Side-chain substitutions in a nanobody directed at a WYL domain-containing protein

The target was a WYL domain-containing protein from Acidithiobacillus ferriphilus, with the sequence: RTNLRFAVQGSPITLRVQAKLQIAHLLEERPIGAHQAIEARGRTWVTFRADVEDSEALRWWILSFGTGLKVLGPADLVKSLRETTAAMAKYYARRARETQPNMPAPKADIS

The starting nanobody, numbered sequentially along the chain, was: QVQLQESGGGLVQAGGSLRLSCAASGSVSDIVVWTWYRQAPGKQREWVATMLDEEDISYASSVEGRFTLSRDNAKNTVYLQMNSLKPEDTAVYYCNLIQGSGNYWGQGTQVTVSS

Predicted structure:
């Protein structure tokens, strides 16, 4: 078992993730953390739970899988990833030229 | 905490249709996995369908083409539309929801398909 190691005090959390099959096979061979278990198995995804320390290394590890690993919780971790991925998406988004809106005539004042 | 309540089961003739509902209450996440399982008497529980999101739904081969899974996020409810029912579809159907806080199960709803 290989875990990321840090000289940082992290809070223990129960991590729940969905992994694409290719990644799920990797996670069965190299567990995410303690008490890893499969909680659901679909045709193209496997859902895991594991006990891990909440850390920056965990976030980097999660992001390294791109769209192949979806974090279900904890909620604070999901919020953090949502913010990070939204910011990353702006780096690569093609700026769509806004269609110039039809400018409505100014409304008459009621007096 | 999340509670699941299934409904819509019953007795139906072969070839008929039923729609099962599973409503979640409590602290329901916007990121969840919905799964239906079924268990016939004397058999192991069988996976039926999983919704990872609206664009990624998978079905067991025994039900594909006949069953359709959908959801209403405003009601925290998932539906299993079951068409062309066969006697072999007779089972207790269980709803399952997995989110960051836990893995939750309903009590099950009986579906009986008669010839």
């Amino acid at each position: 078992r290989t875990n990321l190691r840090f000289a940082v005090q992290g809070s223990p959390i129960t991590l729940r993730v969905q992994a694409k099959l290719q990644i799920a096979h990797l996670l069965e061979e190299r567990p995410i953390g303690a008490h890893q278990a499969i909680e659901a198995r679909g045709r193209t995804w496997v859902t895991f739970r594991a006990d891990v320390e909440d850390s920056e290394a965990l976030r980097w590890w999660i992001l390294s899988f791109g769209t192949g690993l979806k974090v279900l919780g904890p909620a604070d971790l999901v919020k953090s990833l949502r913010e990070t991925t939204a910011a990353m998406a702006k780096y690569y988004a093609r700026r769509a030229r806004e269609t110039q809106p039809n400018m409505p005539a100014p409304k008459a004042d009621i007096s | 905490q999340v509670q699941l309540q299934e409904s819509g089961g019953g007795l139906v003739q072969a070839g008929g249709s039923l729609r099962l509902s599973c409503a979640a209450s409590g602290s329901v996440s916007d990121i969840v996995v919905w799964t239906w399982y079924r268990q016939a008497p004397g058999k192991q529980r069988e996976w039926v369908a999983t919704m990872l999101d609206e664009e990624d739904i998978s079905y067991a081969s025994s039900v594909e083409g006949r069953f359709t899974l959908s959801r209403d996020n405003a009601k925290n409810t998932v539906y299993l539309q079951m068409n062309s029912l066969k006697p072999e579809d007779t089972a207790v159907y269980y709803c399952n929801l997995i989110q960051g806080s836990g893995n939750y199960w309903g009590q099950g709803t009986q579906v009986t398909v008669s010839s």

Nothing was measured in a laboratory, so every structure and every effect described here is a computed prediction.

The first variant combined T35Q in CDR1 with L52F in CDR2, and the modelled interface improved greatly. T35 had made no consistent contact, whereas the longer Q35 hydrogen-bonded to the backbone of target E39 and lay against target A40. L52 had rested on target Q18 and W45. F52 kept these contacts and extended to target A40 and G42, although a backbone hydrogen bond to target K70 was lost. A flat aromatic ring plausibly covers more of this surface, where alanine and glycine leave room beside the target's strands. The gain could not be divided between the substitutions, and both entered the parent sequence, the best design so far.

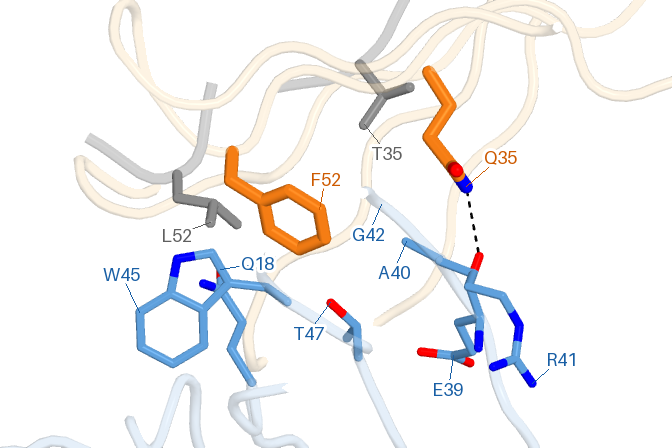
L52F and T35Q, with old side chains in gray, new ones in orange and target residues, including Q18, E39, A40, G42 and W45, in blue. In every panel, a dashed line is a polar contact in that particular model; a bond that most other predictions lack is treated as absent in the text.

The substitution I98K in CDR3 was predicted to be severely damaging. I98 had lain against target E39, and with lysine the complex could no longer be modelled reliably. Placing a positive charge near a glutamate might seem attractive, but the compact hydrocarbon of isoleucine probably supplied a fit that a flexible, charged chain could not. I98 was retained.

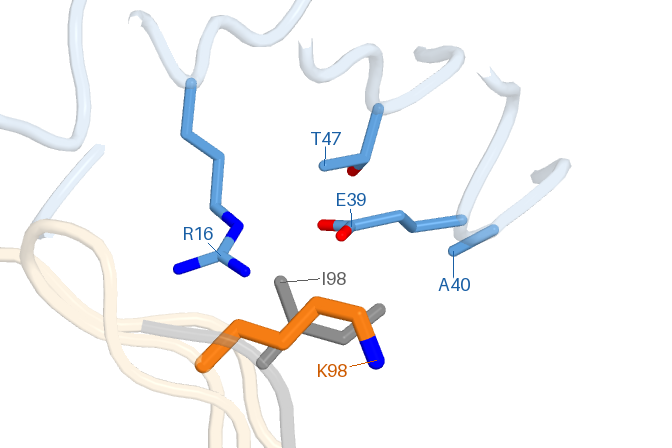
I98K beside target R16, E39, A40 and T47.

When F52W in CDR2 was paired with G100I in CDR3, the modelled interface deteriorated sharply, and the nanobody's position became uncertain. In the parent sequence, F52 covered target Q18, A40, G42 and W45, while the backbone of G100 hydrogen-bonded to target R16. Tryptophan may have been too large for the former site, or isoleucine may have restricted the loop at the latter. Neither substitution was kept.

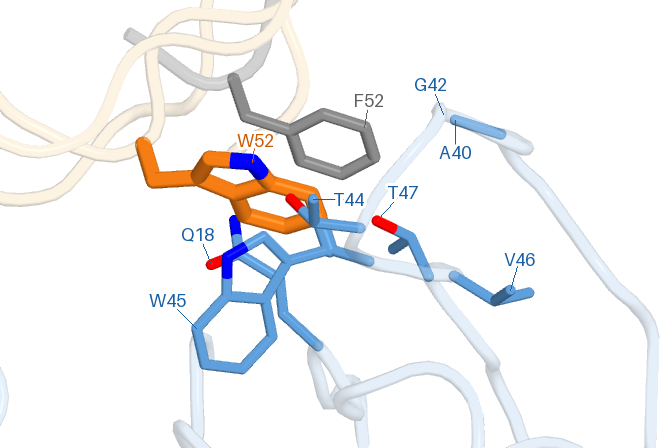
F52W among target Q18, A40, G42, W45 and T47.

Y59G in CDR2 and Q99D in CDR3 were together predicted to be tolerated, with essentially no change. Y59 had only grazed target R43, and G59 made no persistent contact. Q99 had brushed target R16, and D99 remained in marginal contact with R16 and target L72, without forming a salt bridge. Both side chains appeared to be peripheral, and the parent sequence stayed as it was.

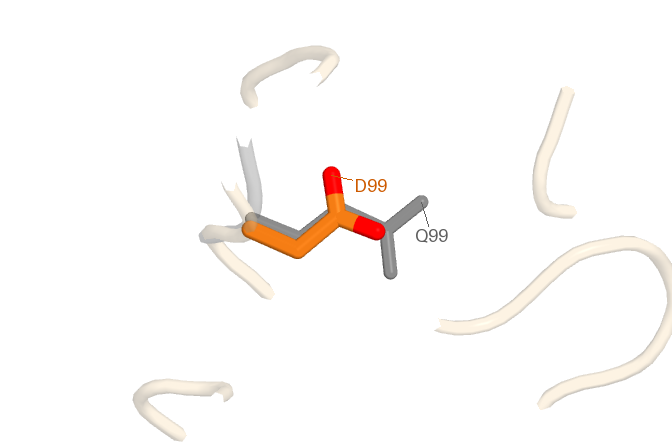
Q99D, with no target residue near enough to be drawn.

A variant carrying Q35T in CDR1 and G100Y in CDR3 was predicted to bind far more weakly. It yielded no dependable model of the complex. Returning to threonine removed the side chain that had reached the backbone of target E39 and touched target A40, while tyrosine put a large ring where glycine had bonded to target R16. Either could have contributed, and the variant was discarded.

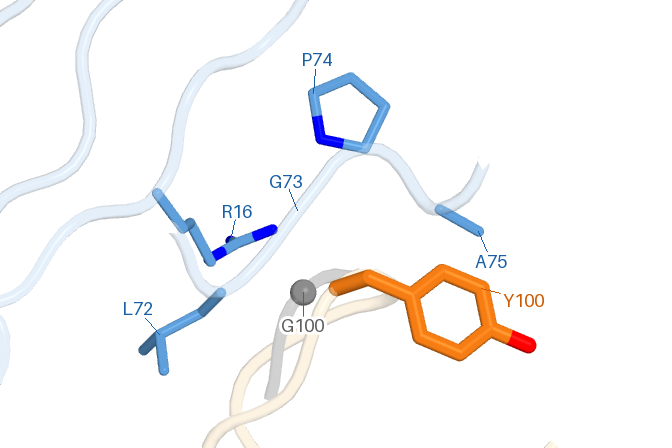
G100Y near target R16, L72, G73, P74 and A75.

The combination of T50Y in CDR2 and G100R in CDR3 was also predicted to be highly damaging. T50 had made only glancing contact with target A40 and R41, and G100 had bonded to target R16. No convincing bound arrangement emerged for the variant. Tyrosine may have crowded the strand, and arginine would have added both bulk and positive charge near R16, but these remained conjectures. The parent sequence was unchanged.

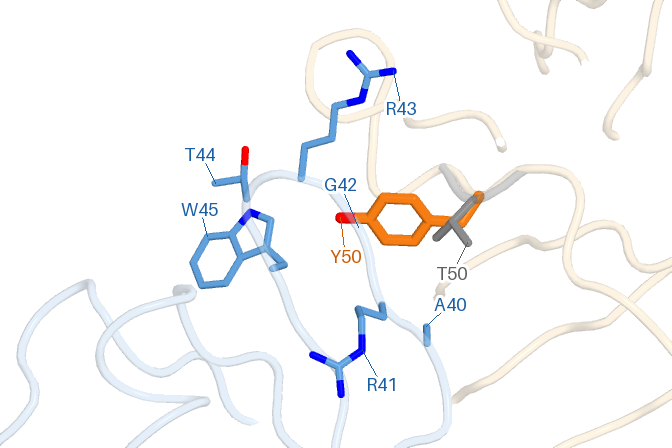
T50Y, overlaid on the parent's bound position, near target A40, R41, G42 and R43.

With D56L alone, in CDR2, the modelled interface deteriorated. D56 had both rested against target W45 and hydrogen-bonded to it. L56 preserved the contact but could not form the bond. Although tryptophan is largely hydrophobic, its ring NH is a hydrogen-bond donor, and the result suggested that an acceptor was worth more here than additional hydrocarbon. D56 was kept.

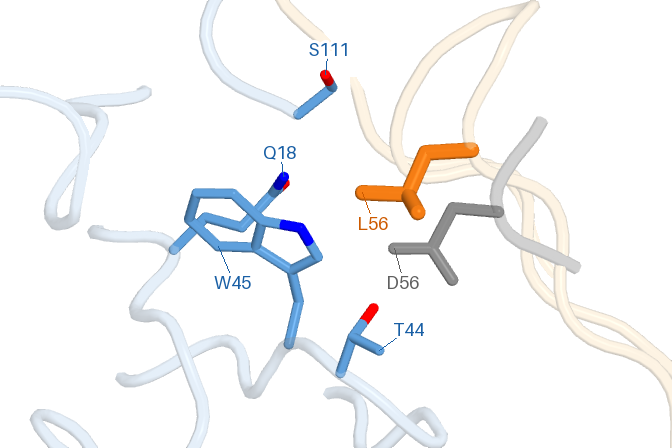
D56L with target Q18, T44, W45 and S111.

T50I in CDR2 together with N103G in CDR3 was predicted to weaken binding drastically. The nanobody could not be placed with any certainty. T50 had scarcely met target A40 and R41, whereas N103 had lain against target E39 and hydrogen-bonded to it. Removing that amide offered the more obvious explanation, though an effect of isoleucine could not be excluded. Both original residues stayed.

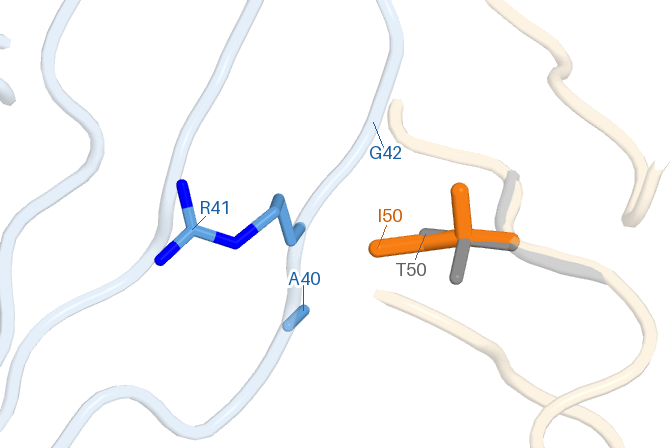
T50I, superimposed on the parent's bound position, beside target A40, R41 and G42.

The next variant joined D56I in CDR2 to S101L in CDR3, and the modelled interface deteriorated severely. No reliable complex was obtained. Like leucine, isoleucine could not replace the hydrogen bond from D56 to target W45. S101 had been in only faint contact with target R16, so the old contacts said little about the leucine's part in the outcome. The pair was not adopted.

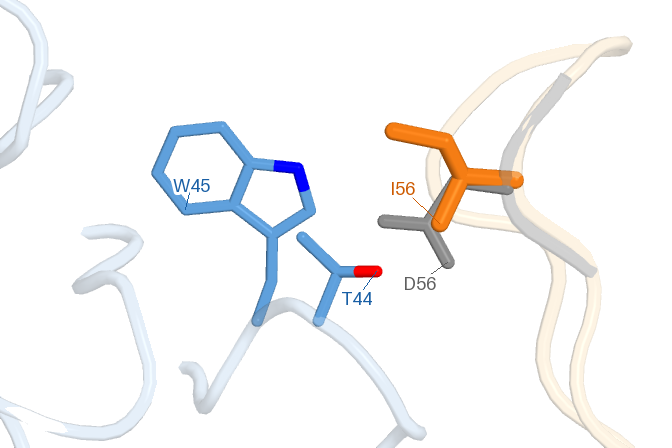
D56I, laid onto the parent's bound position, next to target T44 and W45.

S58D in CDR2 was predicted to be advantageous. S58 had lain against G42 and R43, in a target loop, and had hydrogen-bonded to the backbone of R43. D58 preserved all of this and added a salt bridge to the same arginine. Aspartate was apparently short enough to occupy the serine's place while supplying a complementary charge. This variant became the parent sequence.

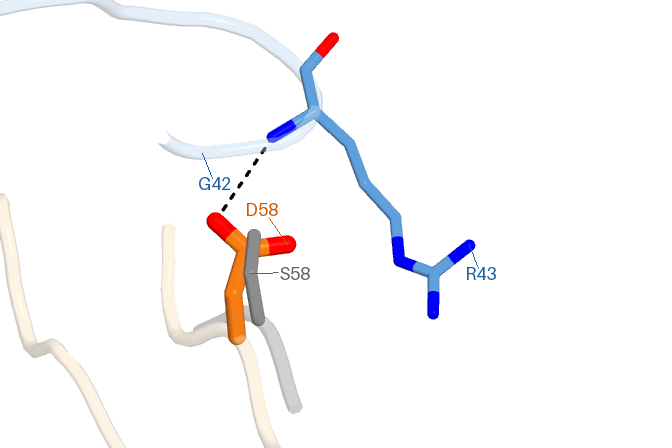
S58D against target G42 and R43.

The CDR3 substitution G102S was predicted to make the nanobody bind more weakly. Glycine and serine both only skimmed target R16, so the contacts did not explain the difference. Glycine can adopt backbone angles that are unfavorable for other residues, and the loop may have depended on that freedom. G102 was retained.

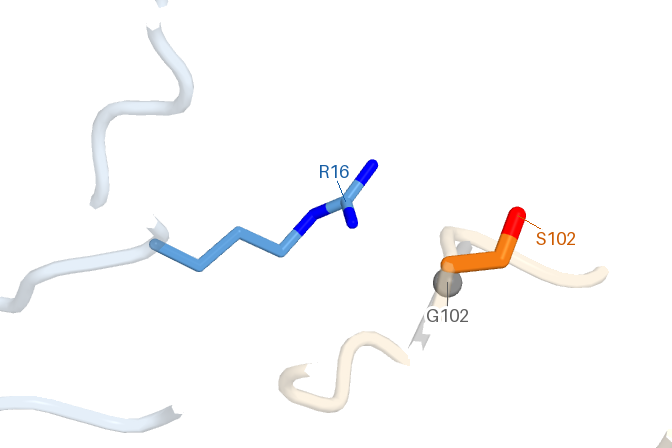
G102S near target R16.

Introducing I31L in CDR1 with E55G in CDR2 improved the modelled interface. I31 had touched target L72, and L31, which branches farther from the backbone, also reached V78 in a target helix. Neither E55 nor G55 made a lasting contact. Elsewhere, binder V33 gained contact with target Q18, and binder D53 gained a backbone hydrogen bond to Q18 and a salt bridge with target K70. Leucine may have fitted the hydrophobic patch better, and glycine may have let CDR2 settle closer, but their effects were not separated. Both were carried into the parent sequence.

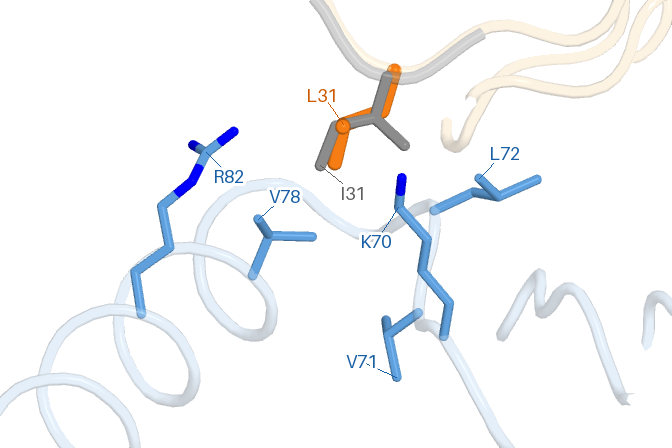
I31L with target K70, V71, L72, V78 and R82.

For I98W in CDR3, the prediction was of much weaker binding. The contact of I98 with target E39 gave way to a complex that could not be modelled with confidence. Since both a charged chain and a large aromatic ring had fared badly here, the site probably favored the size and shape of isoleucine, which remained in place.

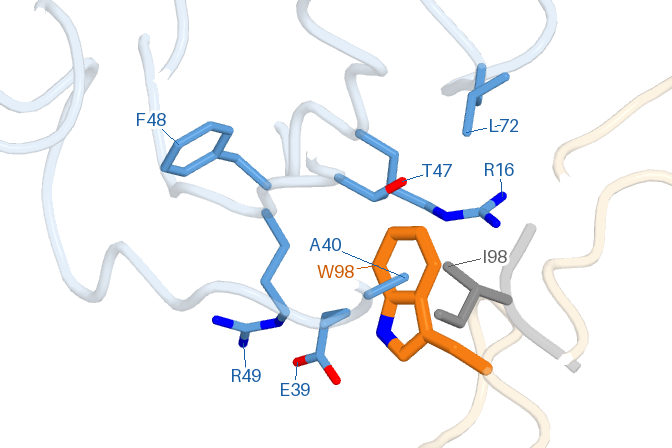
I98W among target R16, E39, A40, T47, R49 and L72.

L31V in CDR1 and G102F in CDR3 were jointly predicted to be very damaging. The shorter V31 still touched target L72 but no longer reached target V78. Binder V33 shifted from target Q18 to L72, and binder S101 gained a backbone hydrogen bond to target R16. F102, despite its size, only grazed R16. Poorer hydrophobic coverage and the loss of a glycine, already unfavorable in G102S, could both have contributed. The variant was set aside.

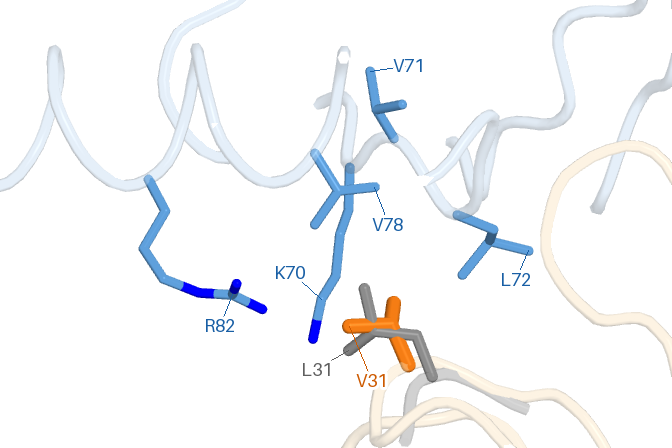
L31V beside target K70, V71, L72, V78 and R82.

The modelled interface deteriorated markedly with D58R in CDR2 and G100T in CDR3. R58 lay along target R41, G42 and R43 and hydrogen-bonded to the backbone of R41, but the salt bridge and backbone bond to R43 were gone. T100 touched target L72 and A75 in place of the glycine's bond to target R16. Binder D56 gained contacts with G42 and R43, including a bond to the R43 backbone, while binder L31, V33 and F52 lost contact with target L72, Q18 and T47, respectively. Charge reversal, a displaced CDR3 or both may have shifted the nanobody. Neither substitution was retained.

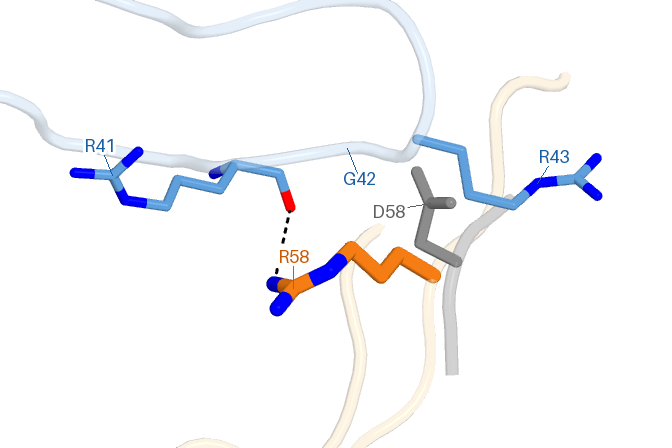
D58R alongside target R41, G42 and R43.

A variant with L31W in CDR1 and G102D in CDR3 was predicted to bind much more weakly, and its placement on the target was unresolved. Tryptophan may have overfilled the space that L31 occupied against target L72 and V78. Aspartate replaced a glycine that had lightly touched target R16, and may have constrained the loop as serine perhaps did. The parent sequence was kept.

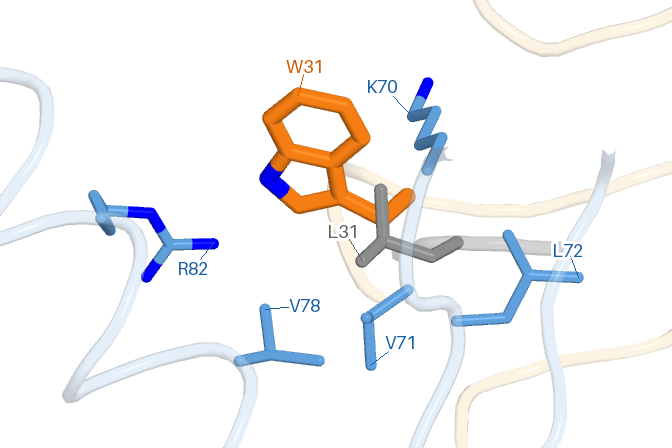
L31W near target K70, V71, L72, V78 and R82.

Q35R in CDR1 was predicted to be damaging. R35 maintained the hydrogen bond to the backbone of target E39 but lost the glutamine's contact with target A40. In addition, binder N103 lost its contact and hydrogen bond with E39, and binder V33 parted from target Q18. The longer, charged side chain seemed to disturb its neighbors without gaining a salt bridge, and Q35 was retained.

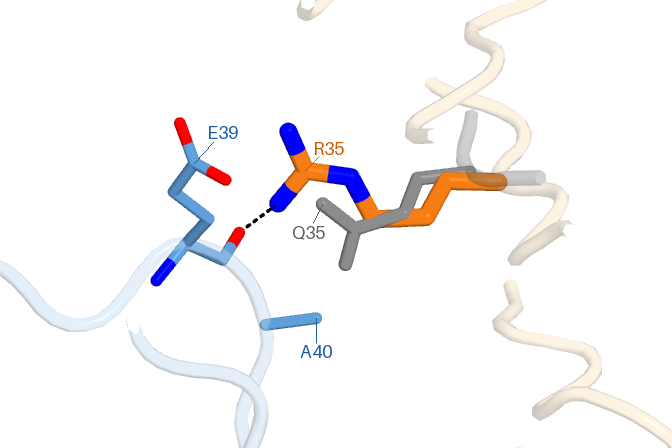
Q35R with target E39 and A40.

The best design overall carried I31L, T35Q, L52F, E55G and S58D. Its interface was modelled with confidence, and it was predicted to bind far more tightly than the starting nanobody. Its sequence was: QVQLQESGGGLVQAGGSLRLSCAASGSVSDLVVWQWYRQAPGKQREWVATMFDEGDIDYASSVEGRFTLSRDNAKNTVYLQMNSLKPEDTAVYYCNLIQGSGNYWGQGTQVTVSS

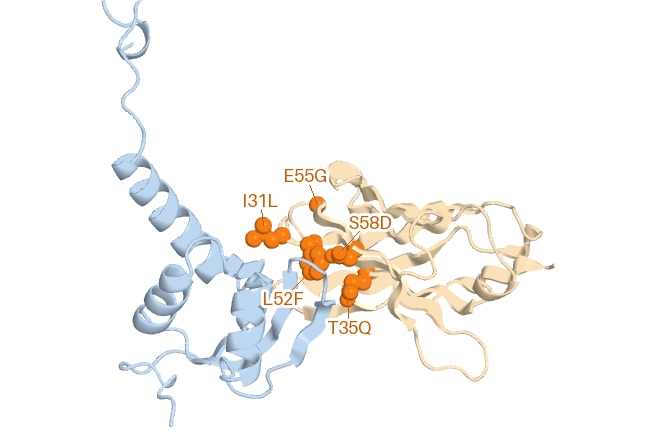
The final complex, with the target in pale blue, the nanobody in pale orange and side chains that differ from the start as orange spheres.

Taken together, the predictions favored moderately sized hydrophobic side chains at three binder positions: L31 against target L72 and V78, F52 across target Q18, A40, G42, W45 and T47, and I98 against target E39. Binder V33 added contact with Q18. Support for L31 and F52 came only from paired substitutions.

Around these, the predictions favored well-matched polar groups. Binder Q35 and N103 hydrogen-bonded to target E39, D56 bonded to target W45, and D58 paired with target R43. Other acidic binder residues, not themselves varied, also met basic target residues: D30 with R82, D53 and E54 with K70, and E64 with R43.

The predictions argued against lysine or tryptophan at binder position 98, arginine at 35 and a hydrophobic residue at 56. They also favored keeping glycine at 102 and at 100, whose backbone bonded to target R16. Every variant that replaced either fared worse, although only G102S was tested alone.